Q: What is the target?

A: It is a Desulfoluna protein of the bacteriophage lambda head decoration protein D family. The site spans its N-terminal strand, the long loop after it and a neighbouring patch of strands.

Q: Here is the target sequence: MQQMIKHGDVIKDRAFLGDHPVITMSGILKQGRAYVAGEVLGQVTADKKLTGLAPAASDGTQAAMAILAGDVDATASDEPCVIVAHAEAVAEGLVWPEGITAVQKAAAVAQLQAVGIYVK

The starting minibinder has 67 residues: SPNYREVEVTVELADGSEKTVTVYISDDGDDYYSEDDNVSITKVGDNYYLLLYHDGDTYLYKLEGLQ

In silico complex, binder last:
């Protein structure tokens, strides 16, 4: 049978996941900036596009719901991406929005746990 | 219901060695899975991506040439 040999891009090395099974899904990162693997993401309720977690927002992106699996440059356009939707996550490897408070981070961790992403 | 084809994927690890894993993809390409808990496959647009957990590291590969 066909043997596939792939040198895919190693999009991100990986301090943010543990050794539990991981479920990945597709998503669309909203145009605006470059993103790195391990970023905690929120979802815009209206169009379901993803951005970095925005704790002070009211458009849905204030609620953490996924982790970005690889680097994506969405500076010039919306970009497709791979997200982690279920996993064990390593807190030290997660990338948080600048200025997040301890209270906001704790809320985001609880939100991730509610969707099946367990932060250690 | 869907018929699945078995696809072997060989990827390069950070130390330069190779690892081969198996995934299953339906004939229409829209259903896909792995039976290995350390492997997850996802289709994004026309491309498949493979997440691999190996020896404490997580890798994400864009698979090319897969249909």
């Amino acid at each position: 049978m066909q043997q596939m040999i792939k040198h895919g891009d190693v999009i991100k090395d990986r301090a943010f996941l543990g050794d539990h099974p991981v479920i990945t899904m597709s998503g669309i990162l909203k145009q605006g900036r470059a993103y790195v693997a391990g970023e905690v993401l929120g979802q815009v309720t209206a169009d379901k596009k993803l951005t970095g977690l925005a704790p002070a927002a009211s458009d849905g992106t204030q609620a953490a719901m996924a982790i970005l699996a690889g680097d994506v440059d969405a500076t010039a356009s919306d970009e497709p991406c791979v997200i982690v939707a279920h996993a064990e996550a390593v807190a030290e490897g997660l990338v948080w929005p600048e200025g997040i408070t301890a209270v906001q981070k704790a809320a985001a961790v609880a939100q991730l746990q509610a969707v099946g992403i367990y932060v250690k | 219901s869907p018929n699945y084809r078995e696809v072997e994927v060989t990827v390069e690890l950070a130390d330069g060695s190779e690892k081969t894993v198996t995934v299953y993809i339906s004939d229409d390409g829209d259903d896909y899975y792995s039976e290995d808990d350390n492997v997850s496959i996802t289709k994004v647009g026309d491309n498949y991506y493979l997440l691999l957990y190996h020896d404490g590291d997580t890798y994400l590969y864009k698979l090319e040439g897969l249909q």

How do they meet?

A: Binder strand 1 pairs with the target backbone at Met4, strand 3 hydrogen-bonds to target Thr24, and strands 4 and 5 cover the long loop and target Val82. The structures are computed, as is every verdict on whether binding rises, falls or holds; nothing is measured. Each variant is compared with its parent sequence, the best design so far.

Q: What do p.Val11Ile and p.Tyr49His do to the binder?

A: Predicted affinity is about the same, so the parent sequence stays. In strand 4, histidine rests against target Val82 as tyrosine does, suggesting either ring serves. Binder position 11 loses only a faint touch on target Lys6.

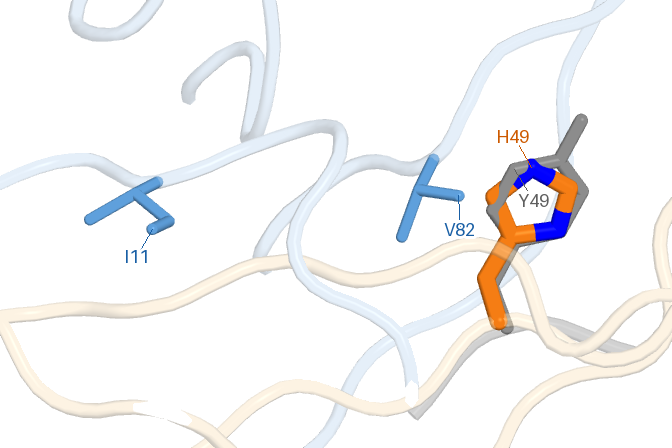
Binder p.Tyr49His, with the old side chain gray, the new one orange, and target Ile11 and Val82 blue. Throughout, dashed lines are the polar contacts of just the one model drawn; the text follows the consensus of the predictions, so the two can differ.

Q: What about p.Asn38Tyr with p.Asp57Lys?

A: Predicted affinity increases, and both are carried forward. The loop asparagine only grazes target Asp19, whereas tyrosine hydrogen-bonds to it and lies against it and His20. In strand 5, lysine removes a negative charge beside target Asp13. Added contact and relieved repulsion could each contribute.

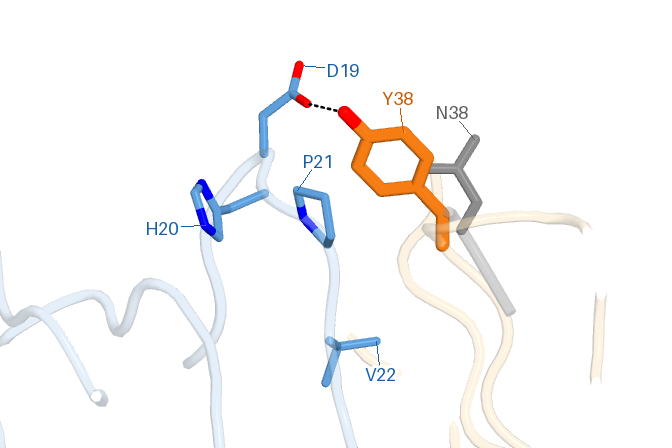
Binder p.Asn38Tyr beside target Asp19, His20, Pro21 and Val22.

Q: And p.Leu60Gly with p.Leu66Gly?

A: The modelled interface deteriorates sharply, with no reliable placement, and both are discarded. Binder Leu60, in strand 5, makes backbone hydrogen bonds with target Ile11 and Lys12 and nestles against Ile11, Ala69 and Val82; binder Leu66 is marginal. Glycine probably removes hydrophobic packing and loosens the strand.

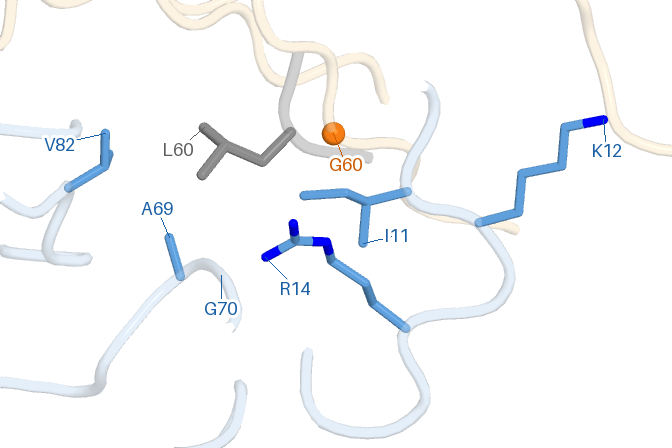
Binder p.Leu60Gly among target Ile11, Lys12, Ala69 and Val82.

Q: How does p.Tyr53Phe with p.Leu60Tyr fare?

A: Predicted affinity decreases, so neither is kept. In strand 4, phenylalanine lacks a hydroxyl, and the hydrogen bond to the target's Asp19 backbone disappears. Binder Tyr60 keeps leucine's packing partners and adds target Gly70, but loses backbone pairing with Lys12. Either loss may matter.

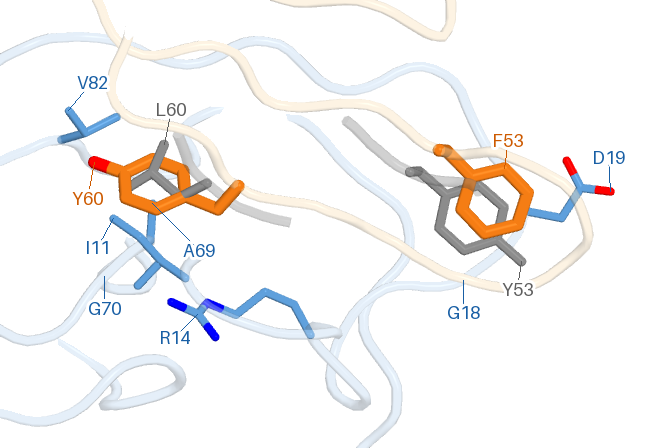
Binder p.Leu60Tyr and p.Tyr53Phe with target Ile11, Gly18, Asp19, Ala69 and Val82.

Q: What happens with p.Thr58Arg and p.Leu66Phe?

A: Predicted affinity decreases steeply, no trustworthy pose emerges, and the pair is dropped. Binder Thr58, in strand 5, hydrogen-bonds to the target backbone at Arg14 and Leu17. Arginine may be too long there, although the loop phenylalanine could share the blame.

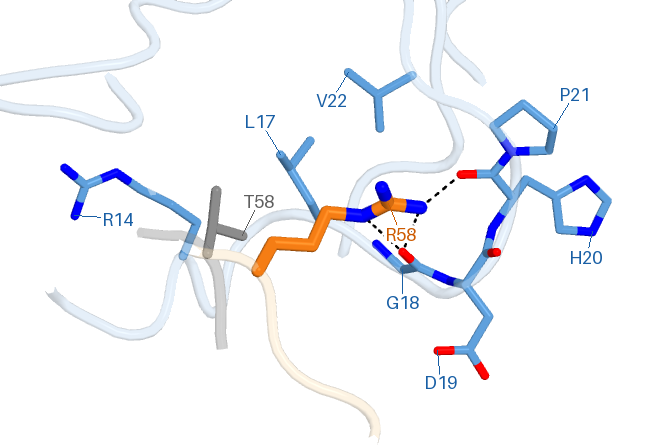
Binder p.Thr58Arg near target Arg14, Leu17 and Gly18.

Q: And p.Tyr53Gln alone?

A: The modelled interface improves, making this the parent sequence. Tyrosine lies along target Leu17 to Asp19 and bonds to the Asp19 backbone. Glutamine instead hydrogen-bonds to the backbone of target Gly18, His20 and Val22. Its flexible amide seems to suit this loop, even though binder Tyr38 loses its hold on target Asp19.

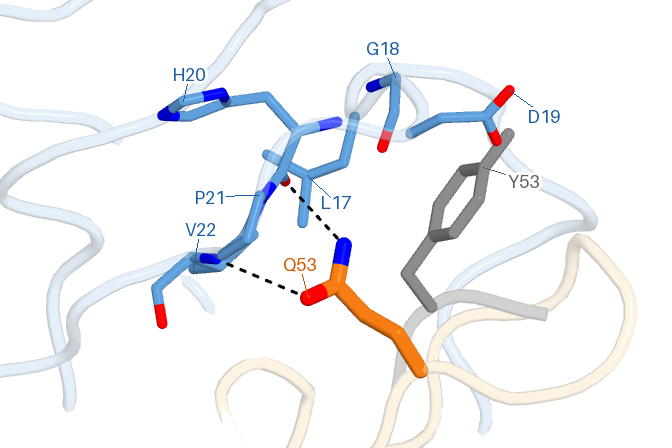
Binder p.Tyr53Gln with the target loop from Leu17 to Val22.

Q: What of p.Leu60Pro with p.Leu66Ile?

A: A large decrease in predicted affinity rules them out, and the binder's placement is uncertain. Binder Leu60 contacts target Ile11 and Ala69, while binder Leu66 has no steady partner. Proline, lacking a backbone NH, plausibly disrupts strand 5.

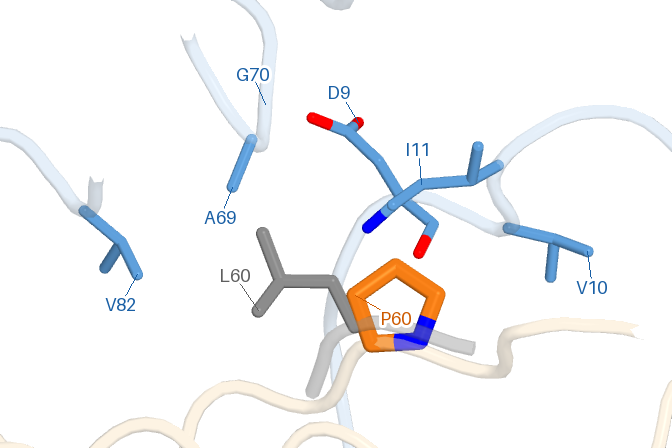
Binder p.Leu60Pro, laid onto the earlier design's pose, near target Ile11, Ala69 and Val82.

Q: How about p.Glu8Gly with p.Tyr38Ala?

A: The modelled interface deteriorates, and the parent sequence stands. Alanine gives up tyrosine's contact with target Pro21, and binder Gln53 loses target Val22. Glycine gains a backbone hydrogen bond with target Gln2, which glutamate only brushes, but may make strand 1 too flexible.

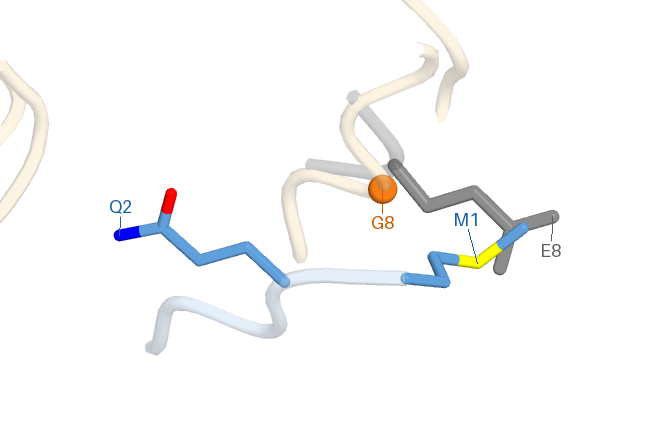
Binder p.Glu8Gly beside target Met1 and Gln2.

Q: And p.Gln53Ile with p.Leu66Arg?

A: Predicted affinity holds level, and neither is adopted. Isoleucine trades glutamine's hydrogen bonds for hydrophobic contact with target Leu17 alongside Val22. Binder Asp37 and Tyr38 gain loop contacts that may compensate. The arginine merely skims target Gln3 and Met4.

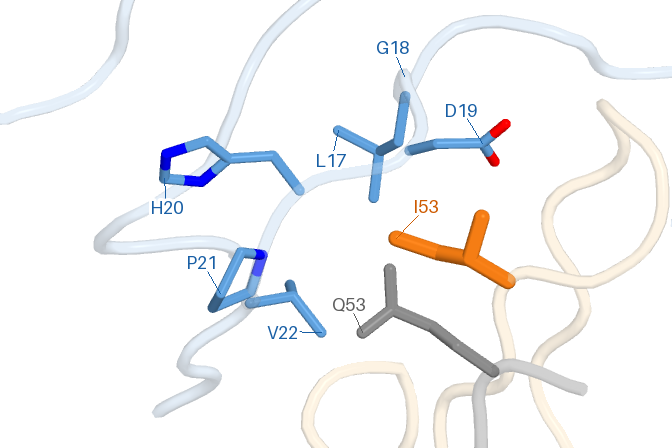
Binder p.Gln53Ile with target Leu17 through Val22.

Q: What does p.Thr58Ser do?

A: The modelled interface is comparable, so threonine stays. Serine retains contact with target Leu17 and adds backbone hydrogen bonds with Asp13 and Arg14. These bring no evident gain, but threonine's methyl group appears dispensable.

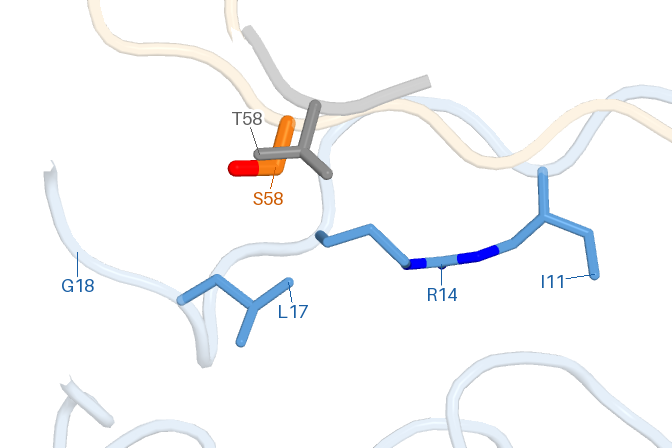
Binder p.Thr58Ser near target Ile11, Arg14, Leu17 and Gly18.

Q: What about p.Gln53Lys with p.Thr58Ala?

A: Predicted affinity decreases greatly, and both are rejected. Lysine still hydrogen-bonds to the target loop's backbone, and alanine still meets target Leu17. Binder Tyr38 loses target Pro21, and binder Lys57 its salt bridge to target Asp13. The contacts hardly explain so large a fall; burying a charge or removing a hydroxyl might.

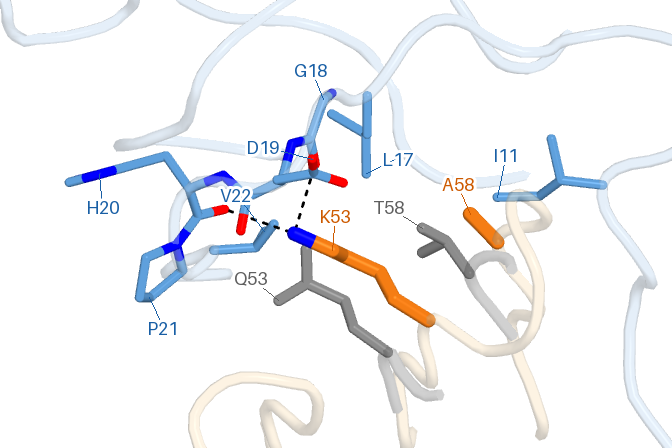
Binder p.Gln53Lys and p.Thr58Ala with target Ile11 and Leu17 through Val22.

Q: And p.Thr10Ser?

A: Little changes in predicted affinity, and the parent sequence remains. In strand 1, serine settles against target Met4, which threonine only grazes, while the salt bridge to target Asp13 is lost elsewhere.

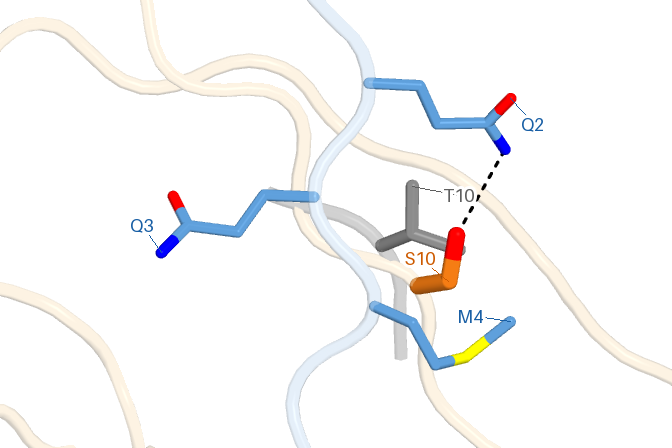
Binder p.Thr10Ser beside target Gln2, Gln3 and Met4.

Q: How do p.Val11Ile and p.Lys57Met fare?

A: They leave predicted affinity similar and are not retained. Methionine exchanges the salt bridge with target Asp13 for contact with Lys12, and isoleucine finds no steady partner. Avoiding repulsion may matter more here than pairing charges, though new backbone bonds from strand 1 could mask a cost.

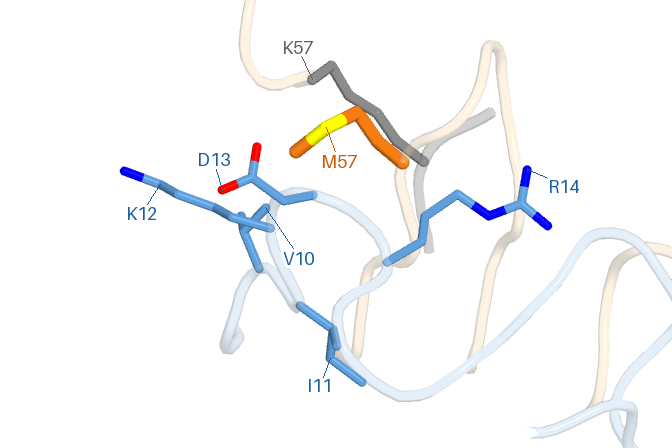
Binder p.Lys57Met near target Ile11, Lys12, Asp13 and Arg14.

Q: What follows from p.Val44Tyr with p.Tyr61Phe?

A: The modelled interface deteriorates severely, leaving no dependable pose, so both are dropped. Binder Val44, in strand 3, fits against target Ser26, Pro80, Cys81 and Val82, where tyrosine is probably too bulky. Binder Tyr61 scarcely reaches the target, but its substitution cannot be cleared.

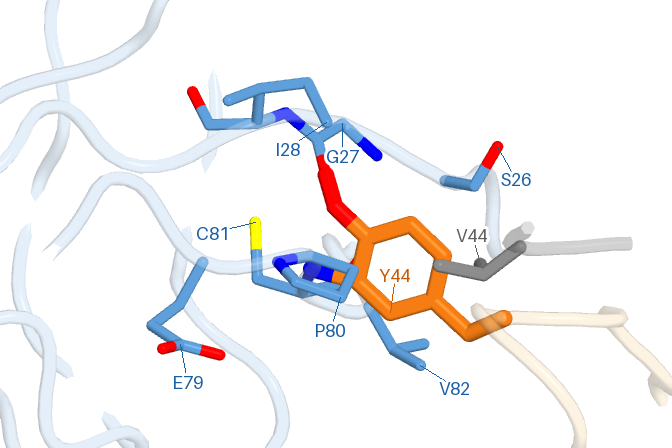
Binder p.Val44Tyr among target Ser26, Pro80, Cys81 and Val82.

Q: And p.Glu8Arg with p.Val44Ala?

A: Predicted affinity increases, and this variant becomes the parent sequence. Arginine pairs its backbone with target Met4, replacing glutamate's glancing contacts. Alanine keeps only target Cys81 among valine's partners. A smaller side chain may let the strands settle together, though the contacts do not establish that.

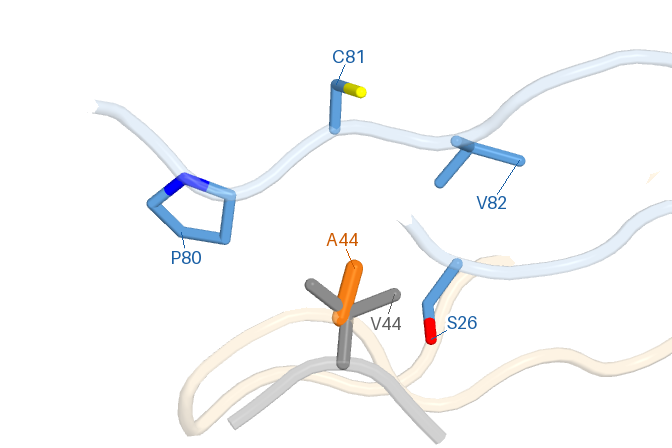
Binder p.Val44Ala with target Ser26, Pro80, Cys81 and Val82.

Q: What about p.Pro2Ile with p.Thr58Ser?

A: Predicted affinity is essentially unchanged, so neither is kept. Binder position 2 has no steady target contact either way. Serine reproduces threonine's backbone bond with target Arg14 and its packing against Arg14 and Leu17.

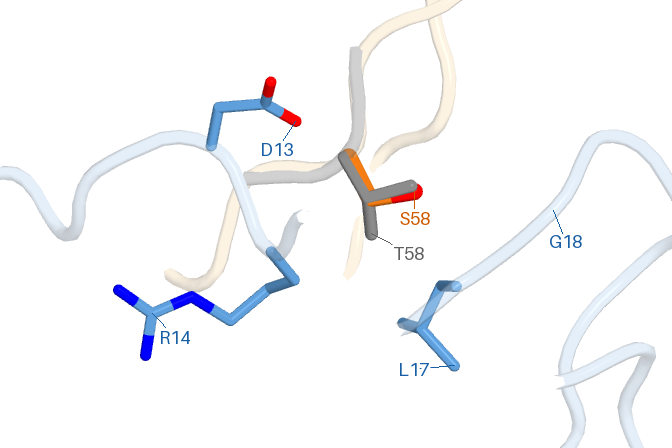
Binder p.Thr58Ser beside target Asp13, Arg14, Leu17 and Gly18.

Q: And p.Ser40Arg with p.Leu66Arg?

A: The modelled interface is no better or worse, and the parent sequence stays. In strand 3, serine's hydrogen bonds to target Thr24 give way to arginine's bond to the Val22 backbone and contact with Ile23, apparently an even trade. Binder Arg66 just brushes target Gln3.

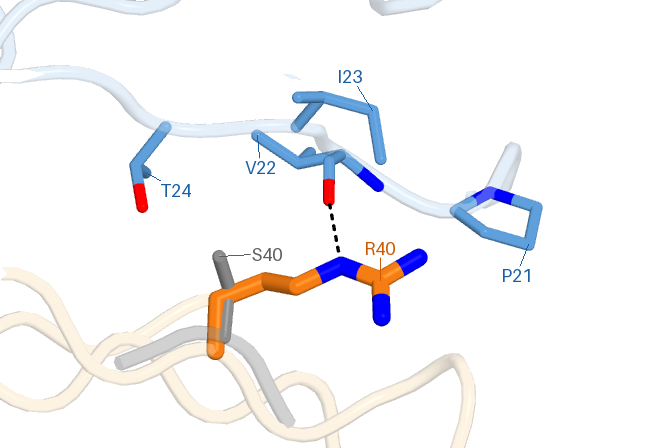
Binder p.Ser40Arg near target Pro21, Val22, Ile23 and Thr24.

Q: How does p.Arg8Glu with p.Asp37Glu compare?

A: Predicted affinity stays about level, and neither is adopted. Binder position 8 swaps backbone pairing with target Met4 for contact with Gln2, while either acid at binder position 37 meets target Pro21. This hints, without isolating it, that binder Ala44 underlies the earlier gain.

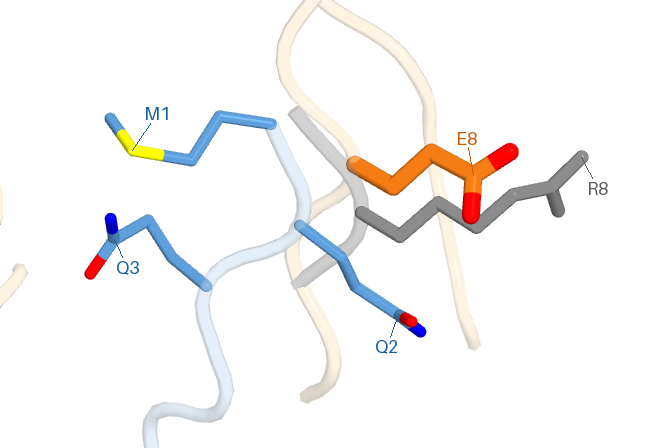
Binder p.Arg8Glu beside target Met1, Gln2 and Gln3.

Q: What does p.Arg8Lys do?

A: The modelled interface holds steady, and arginine remains. Lysine pairs its backbone with target Gln3 and Ile5 instead of Met4. Main-chain bonding may explain why several long side chains serve here.

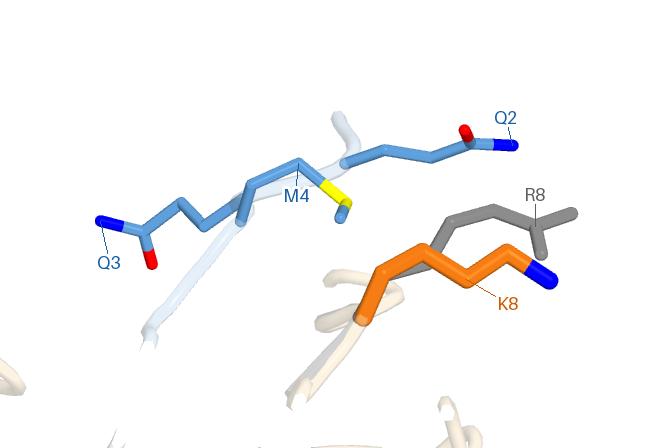
Binder p.Arg8Lys with target Gln2, Gln3 and Met4.

Q: Which design is best overall?

A: The one carrying p.Glu8Arg, p.Asn38Tyr, p.Val44Ala, p.Tyr53Gln and p.Asp57Lys. Its predicted affinity is far above the starting design's, and its interface is modelled confidently.

Its sequence is: SPNYREVRVTVELADGSEKTVTVYISDDGDDYYSEDDYVSITKAGDNYYLLLQHDGKTYLYKLEGLQ

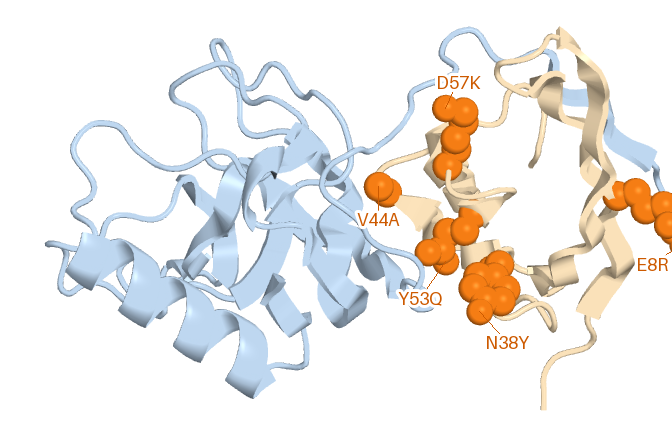
The whole final complex, with the target pale blue, the binder pale orange and side chains that differ from the start as orange spheres.

Q: So what does this target want from a binder?

A: The predictions favor a binder that satisfies the target's exposed backbone. Along the long loop, that means glutamine at binder position 53, with isoleucine apparently tolerated, and a small hydroxyl-bearing residue at 58. They also favor tyrosine at binder position 38 against target Pro21, and lysine or neutral methionine at binder position 57 near target Asp13.

On the target's strands, binder Ser40 and Thr42 hydrogen-bond to target Thr24, while binder Tyr49, Leu51 and a small residue at 44 supply packing. Leucine is preferred at binder position 60, and strand 1 accepts several side chains.

The predictions argue against an acid at binder position 57, bulk at 44, glycine or proline at 60, arginine at 58, and lysine at 53 combined with alanine at 58. These cautions come from paired substitutions, so each residue's share remains an inference.